Mutations in a minibinder designed against a Paenibacillus thioredoxin

Target, a thiol-disulfide isomerase-like thioredoxin from Paenibacillus: MSVVELTSIEEIDSFIEINPLSMLYVSQEDCNVCHAIYPKLKTMLKLYPKLALARVNASQVEEITGRFLIFSVPTILIFLDGREYLREGRFVQFEQLKKQLQLLSDEV

Starting minibinder, 91 residues: SLSRRSRRALRAARRASRAFLAQIEAQGGRATQAEFEAWRRRVLRALEGIPEDSPIRQHLVRTLEGAIIDNIRIFLNGLRGLIEQLLEALR

The predicted pose of the binder on its target:
Amino acid sequence: MSVVELTSIEEIDSFIEINPLSMLYVSQEDCNVCHAIYPKLKTMLKLYPKLALARVNASQVEEITGRFLIFSVPTILIFLDGREYLREGRFVQFEQLKKQLQLLSDEV
Amino acid sequence: SLSRRSRRALRAARRASRAFLAQIEAQGGRATQAEFEAWRRRVLRALEGIPEDSPIRQHLVRTLEGAIIDNIRIFLNGLRGLIEQLLEALR
Repeated sequence: MSVVELTSIEEIDSFIEINPLSMLYVSQEDCNVCHAIYPKLKTMLKLYPKLALARVNASQVEEITGRFLIFSVPTILIFLDGREYLREGRFVQFEQLKKQLQLLSDEV
Repeated sequence: SLSRRSRRALRAARRASRAFLAQIEAQGGRATQAEFEAWRRRVLRALEGIPEDSPIRQHLVRTLEGAIIDNIRIFLNGLRGLIEQLLEALR
């Protein structure tokens, strides 16, 4: 499973539009919490092959924060059919997230 | 009008936040705690032009209460996006 790195707003908008179920993981380089959470998230997402995962570095794509109203990192955004369905911050409840992802995966 | 006053307040908050982002960039991406607090006070003061019972003002004040110096560049860009959406909605 390869993870897509998105480096522009145009790529991000296209990614959301093309994939029926997608996740954006928004982080930055000097974010220790981001580094701690991402491996757990990636391992968990192997259970949901219909979900397309992409990473965005908020320091490289500064426009993402205004575009999606992001005020801190990490931020997890989940899109269903091009619309934001769910977002999580650094206090991710992984069991709750898994329940939501199972429900969303059953609908695509 | 209340809409005109609210737009003026939002534009003032946007100006203060743009100026602070430029200041941070000129200083190598860092700000002191005192500079951060001065910026937050200036924005909160600008928002006094919006009625106290306005959902717009209440939302912005809650957003600003979550600002921390560690994420200030990300916060300023997010705040700019929020202010721009609010200004569009008030047209």

The site comprises a largely hydrophobic target loop, L69 to V73, and an adjoining helix bearing E62, T65 and G66. From binder helix 4, I74 rests against target T65 and I70 through V73, F75 against target F71, L82 against target L69 and F71, and Q85 against target L69, while R73 forms a salt bridge with target E62. Binder T63 in helix 3 also meets target F71, and binder loop residue N71 meets target S72. All structures and binding effects are predictions from modelled interfaces, not measurements.

1. A46L enlarges a binder helix 2 residue with no stable target contact. Predicted binding is essentially unchanged, and the starting sequence remains the working design. The leucine also stays clear of the target, and binder Q85 loses its contact with target L69 at no evident cost.

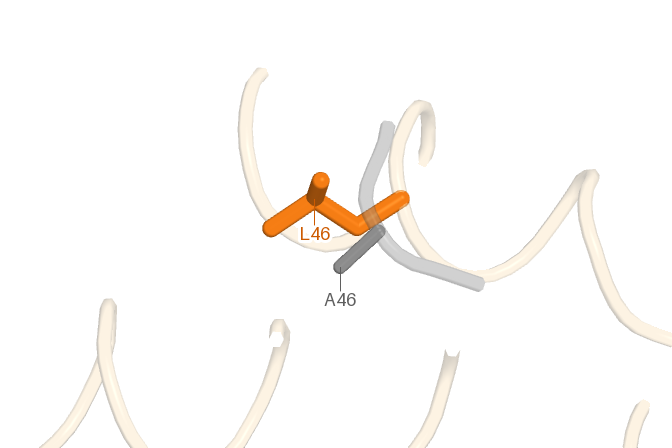
A46L, with no target residue near enough to draw; close-ups show old side chains in gray, new ones in orange and target residues in blue. In every panel, a dashed line is a polar contact in that particular model; the description keeps to bonds found in a majority of the models.

2. A12R and E48R place arginines in binder helices 1 and 2, replacing residues that do not engage the target. The candidate is predicted to bind about as tightly as before and is not kept. Neither arginine finds a steady partner, so the added charge is probably too remote to matter.

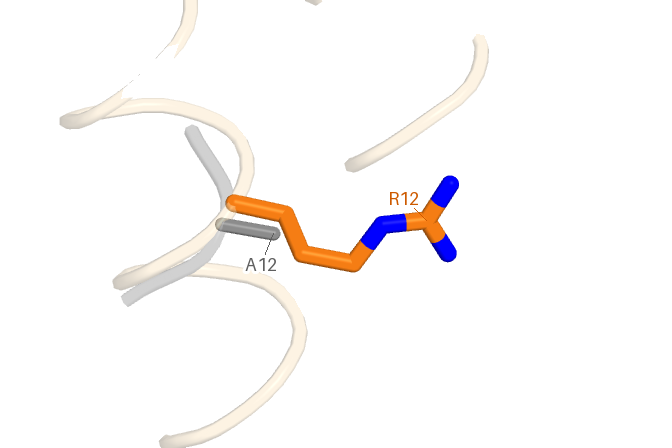
A12R, with no target residue within drawing distance.

3. N71Q adds a methylene to the binder loop residue lying against target S72. This candidate is predicted to bind much more tightly and becomes the working design. The glutamine keeps that contact, reaches target V73 and hydrogen bonds to its backbone. The extra length likely brings the amide within range of a backbone group that asparagine cannot reach.

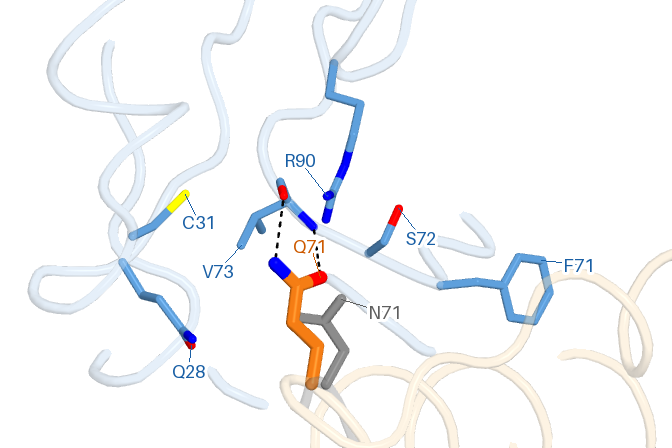
N71Q with target Q28, C31, F71, S72, V73 and R90.

4. L79S puts a small polar residue in binder helix 4, where leucine only grazes target F71. Predicted binding is far weaker, and the mutation is dropped. The candidate has no reliable placement on the target. So marginal a contact hardly explains the loss; leucine may instead support the helix or its packing within the binder.

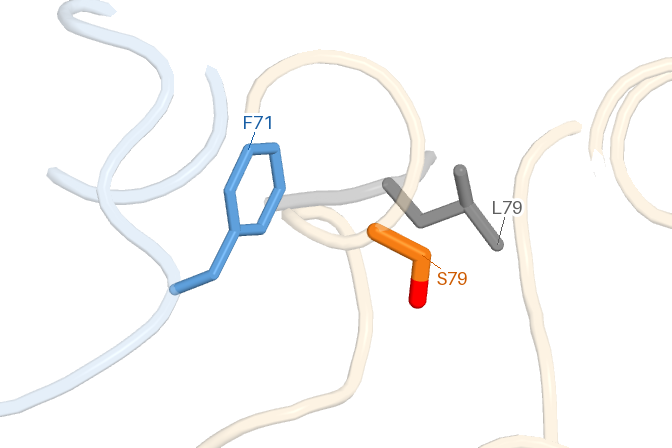
L79S beside target F71.

5. R73K and N77R both alter binder helix 4, where R73 pairs with target E62 and N77 brushes target T65 and G66. The pair is predicted to bind more tightly, and both mutations are carried forward. Binder K73 has no persistent contact, while R77 lies against target E62 and takes over the salt bridge. Position 77 may present an arginine to this carboxylate more favorably, although the comparison does not separate the mutations.

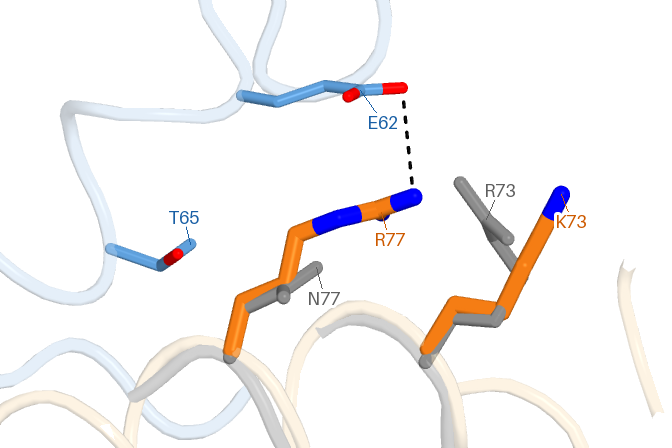
N77R and R73K with target E62 and T65.

6. F75H and L82F change binder helix 4 residues that both contact target F71, with L82 also meeting target L69. The candidate is predicted to bind much more weakly and is set aside. No dependable bound arrangement emerges. A polar histidine or a bulkier phenylalanine could each disturb the fit to this hydrophobic patch.

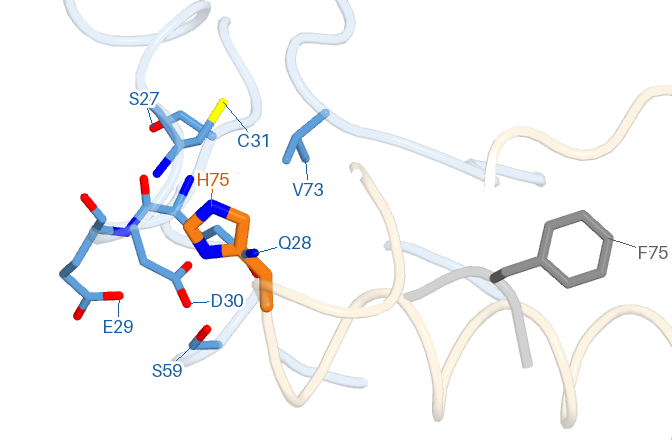
F75H, overlaid on the earlier design's pose, with target S27 through C31, S59 and V73.

7. I74V shortens a binder helix 4 side chain resting on target F71, S72 and V73, and G78N adds one a turn away, where glycine skims target T65, G66 and L69 through F71. Modelled binding weakens sharply, so neither is retained. The binder's position becomes uncertain. Valine may leave a gap, asparagine may crowd a close approach, or both.

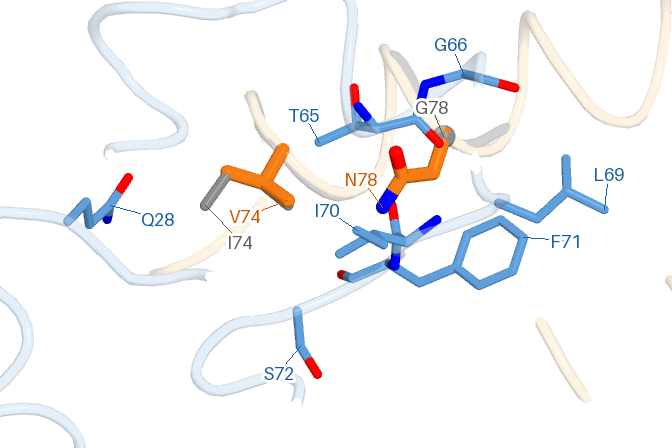
I74V and G78N, superimposed on the earlier pose, with target Q28, T65, G66 and L69 through S72.

8. W39F in binder helix 2 and L60I in helix 3 replace hydrophobic residues that have no lasting target contact. The result is predicted to bind more tightly and becomes the working design. Neither new residue engages the target, but binder loop residue I68 now settles against target S72 and R90. Repacking within the binder may reposition this loop, though neither mutation can be credited individually.

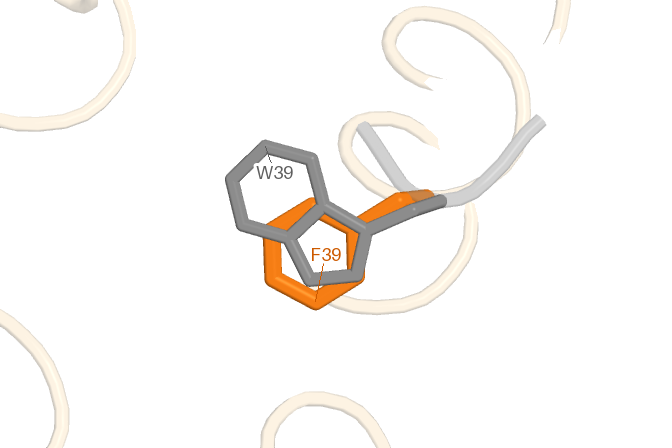
W39F, with no target residue close enough to show.

9. L79H and Q85M fall in binder helix 4, where L79 lightly touches target F71 and Q85 lies against target L69. Much weaker binding is predicted, and the working design stands. The complex is too uncertain to assign contacts. As with L79S, losing a hydrophobic residue at 79 may be responsible, but Q85M could contribute.

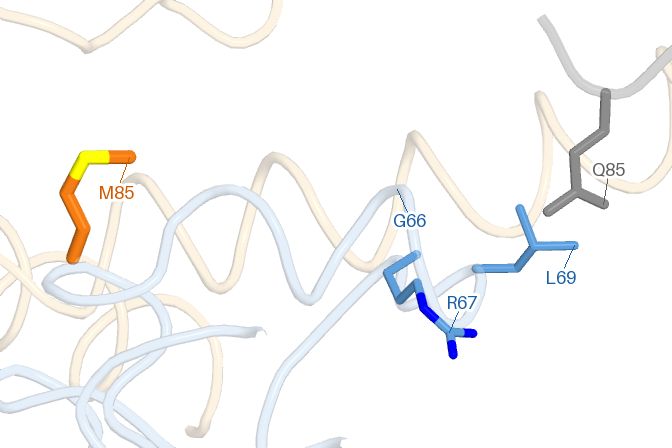
Q85M, placed on the earlier pose, with target G66, R67 and L69.

10. F75M and Q85M introduce methionines where binder helix 4 contacts target F71 and L69, respectively. This candidate is predicted to bind more weakly and is not adopted. Binder M85 still meets target L69, but M75 scarcely reaches target F71. Binder I74 also loses a contact with target Q28, and binder L82 with target L69. A flexible chain plausibly substitutes poorly for the aromatic ring, although the two effects are confounded here.

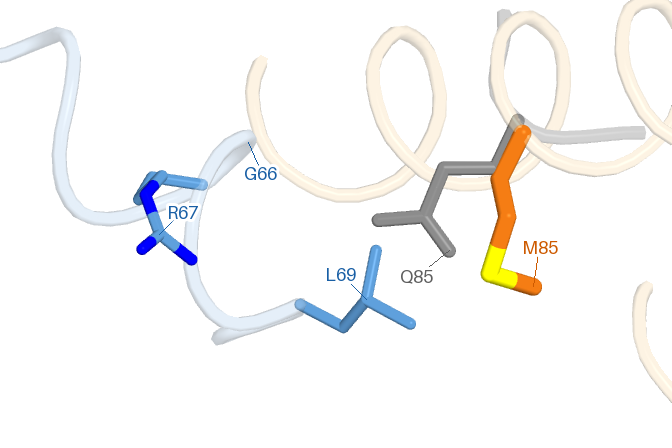
Q85M near target G66, R67 and L69.

11. R77V replaces the binder helix 4 arginine that lies against target E62 and pairs with its charge. Predicted binding weakens, so arginine stays. Valine makes only glancing contact with target E62, T65 and G66. Binder K73 picks up the salt bridge, binder I74 trades target Q28 for T65, and binder Q71 loses its packing against target V73. A bridge from position 73 apparently cannot replace the combined packing and charge pairing of R77.

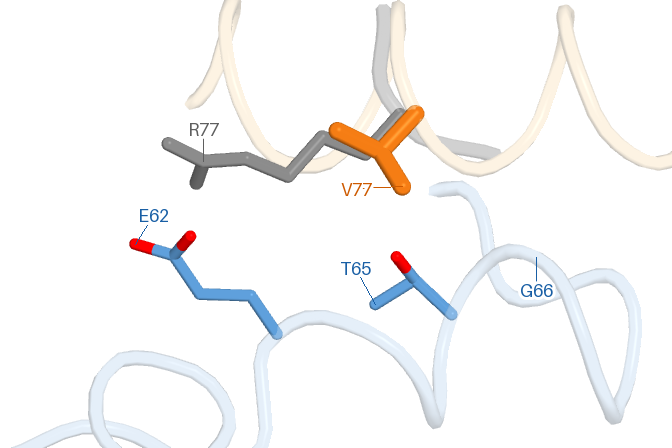
R77V with target E62, T65 and G66.

12. I68S and Q71S shorten two binder loop residues: I68 contacts target S72 and R90, while Q71 contacts target S72 and V73 and makes the backbone hydrogen bond. The candidate is predicted to bind far more weakly and is discarded. Binder S68 has no steady contact, and S71 only skims target F71 through V73, without the hydrogen bond. Binder I74 gains contact with target I70, but the serines appear too short to hold the loop against the target.

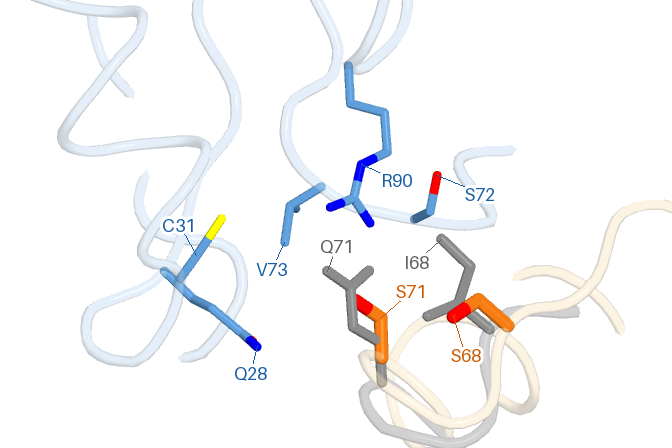
Q71S and I68S with target Q28, C31, S72, V73 and R90.

13. F75H alone changes the binder helix 4 ring that rests on target F71. Computed binding is much weaker, and phenylalanine is retained. No well-defined complex results. This mutation could by itself account for candidate 6, leaving the effect of L82F unknown. A smaller, more polar ring seems poorly matched to the target phenylalanine.

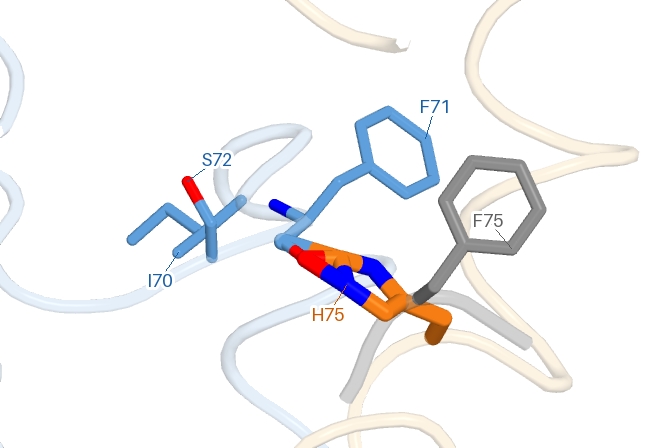
F75H with target I70, F71 and S72.

14. F75M alone exchanges the same binder ring, the partner of target F71, for a flexible nonpolar chain. It is predicted to bind more weakly, though less severely than F75H, and is not kept. Methionine again only grazes target F71. Hydrophobicity probably preserves part of the interaction, while phenylalanine's broad face gives fuller packing.

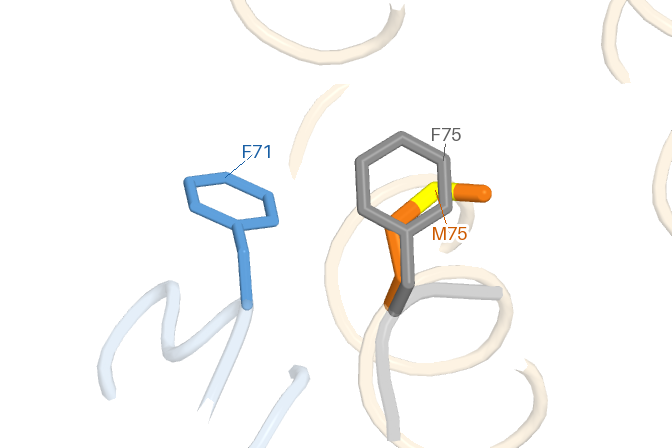
F75M beside target F71.

15. I68T and F75N introduce polar groups where the binder loop meets target S72 and R90 and binder helix 4 meets target F71. Predicted binding falls steeply, and both are rejected. The binder cannot be placed with confidence. The loss fits a preference for a large nonpolar ring at 75, but the share due to I68T is unresolved.

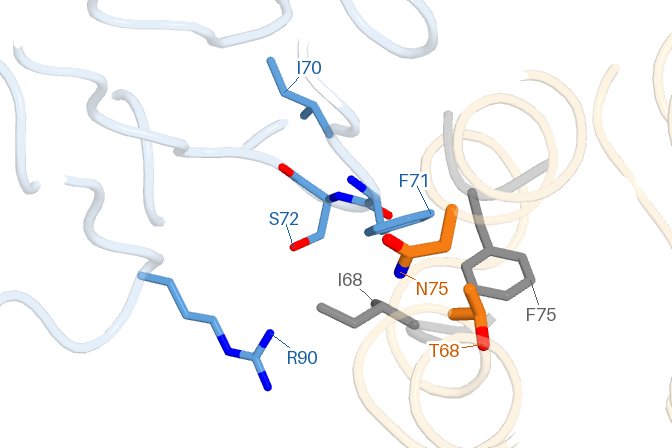
I68T and F75N, overlaid on the earlier pose, with target I70, F71, S72 and R90.

16. G78R and G81A add side chains to binder helix 4, where G78 skims target T65, G66 and L69 through F71, and G81 brushes target G66 and L69. The candidate is predicted to bind much more weakly, leaving the working design unchanged. Its bound geometry is unresolved. These glycines may let the helix sit close to the target, although neither is tested alone.

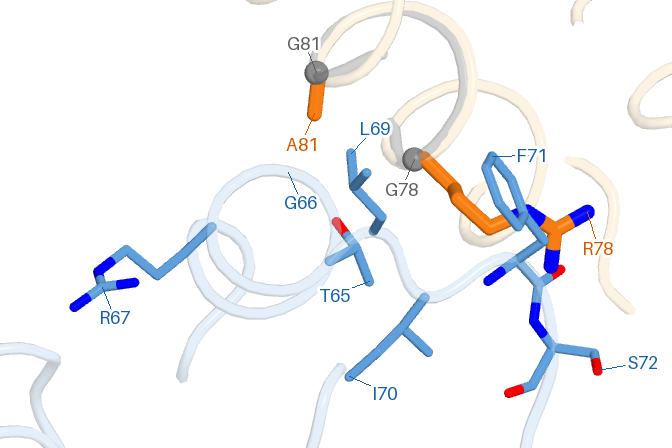
G78R and G81A, superimposed on the earlier pose, with target T65 through R67 and L69 through S72.

The best design overall is candidate 8, carrying W39F, L60I, N71Q, R73K and N77R. It is predicted to bind much more tightly than the starting design, with a confidently modelled interface.

Final sequence: SLSRRSRRALRAARRASRAFLAQIEAQGGRATQAEFEAFRRRVLRALEGIPEDSPIRQHIVRTLEGAIIDQIKIFLRGLRGLIEQLLEALR

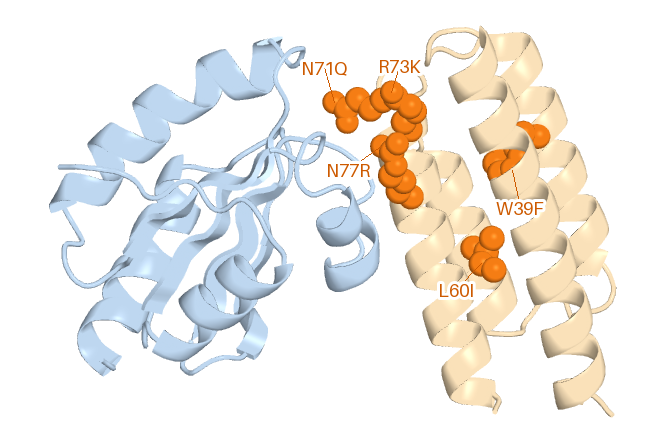
The final complex, with the target pale blue, the binder pale orange and side chains that differ from the start as orange spheres.

The predictions favor a binder that covers target L69 and F71 with hydrophobic side chains: phenylalanine at binder position 75, alongside I74 and L82 and flanked by T63 and Q85. They also favor glutamine at binder position 71 to reach the target V73 backbone, and arginine at 77 to pair with target E62. Binder I68 adds packing against target S72 and R90, while binder L79 and the F39/I60 pair appear to help indirectly. They disfavor polar replacements at binder positions 75 and 79, methionine at 75, and shortening 68 and 71 together. Added bulk at binder G78 and G81 also looks best avoided, though that evidence comes only from paired mutations.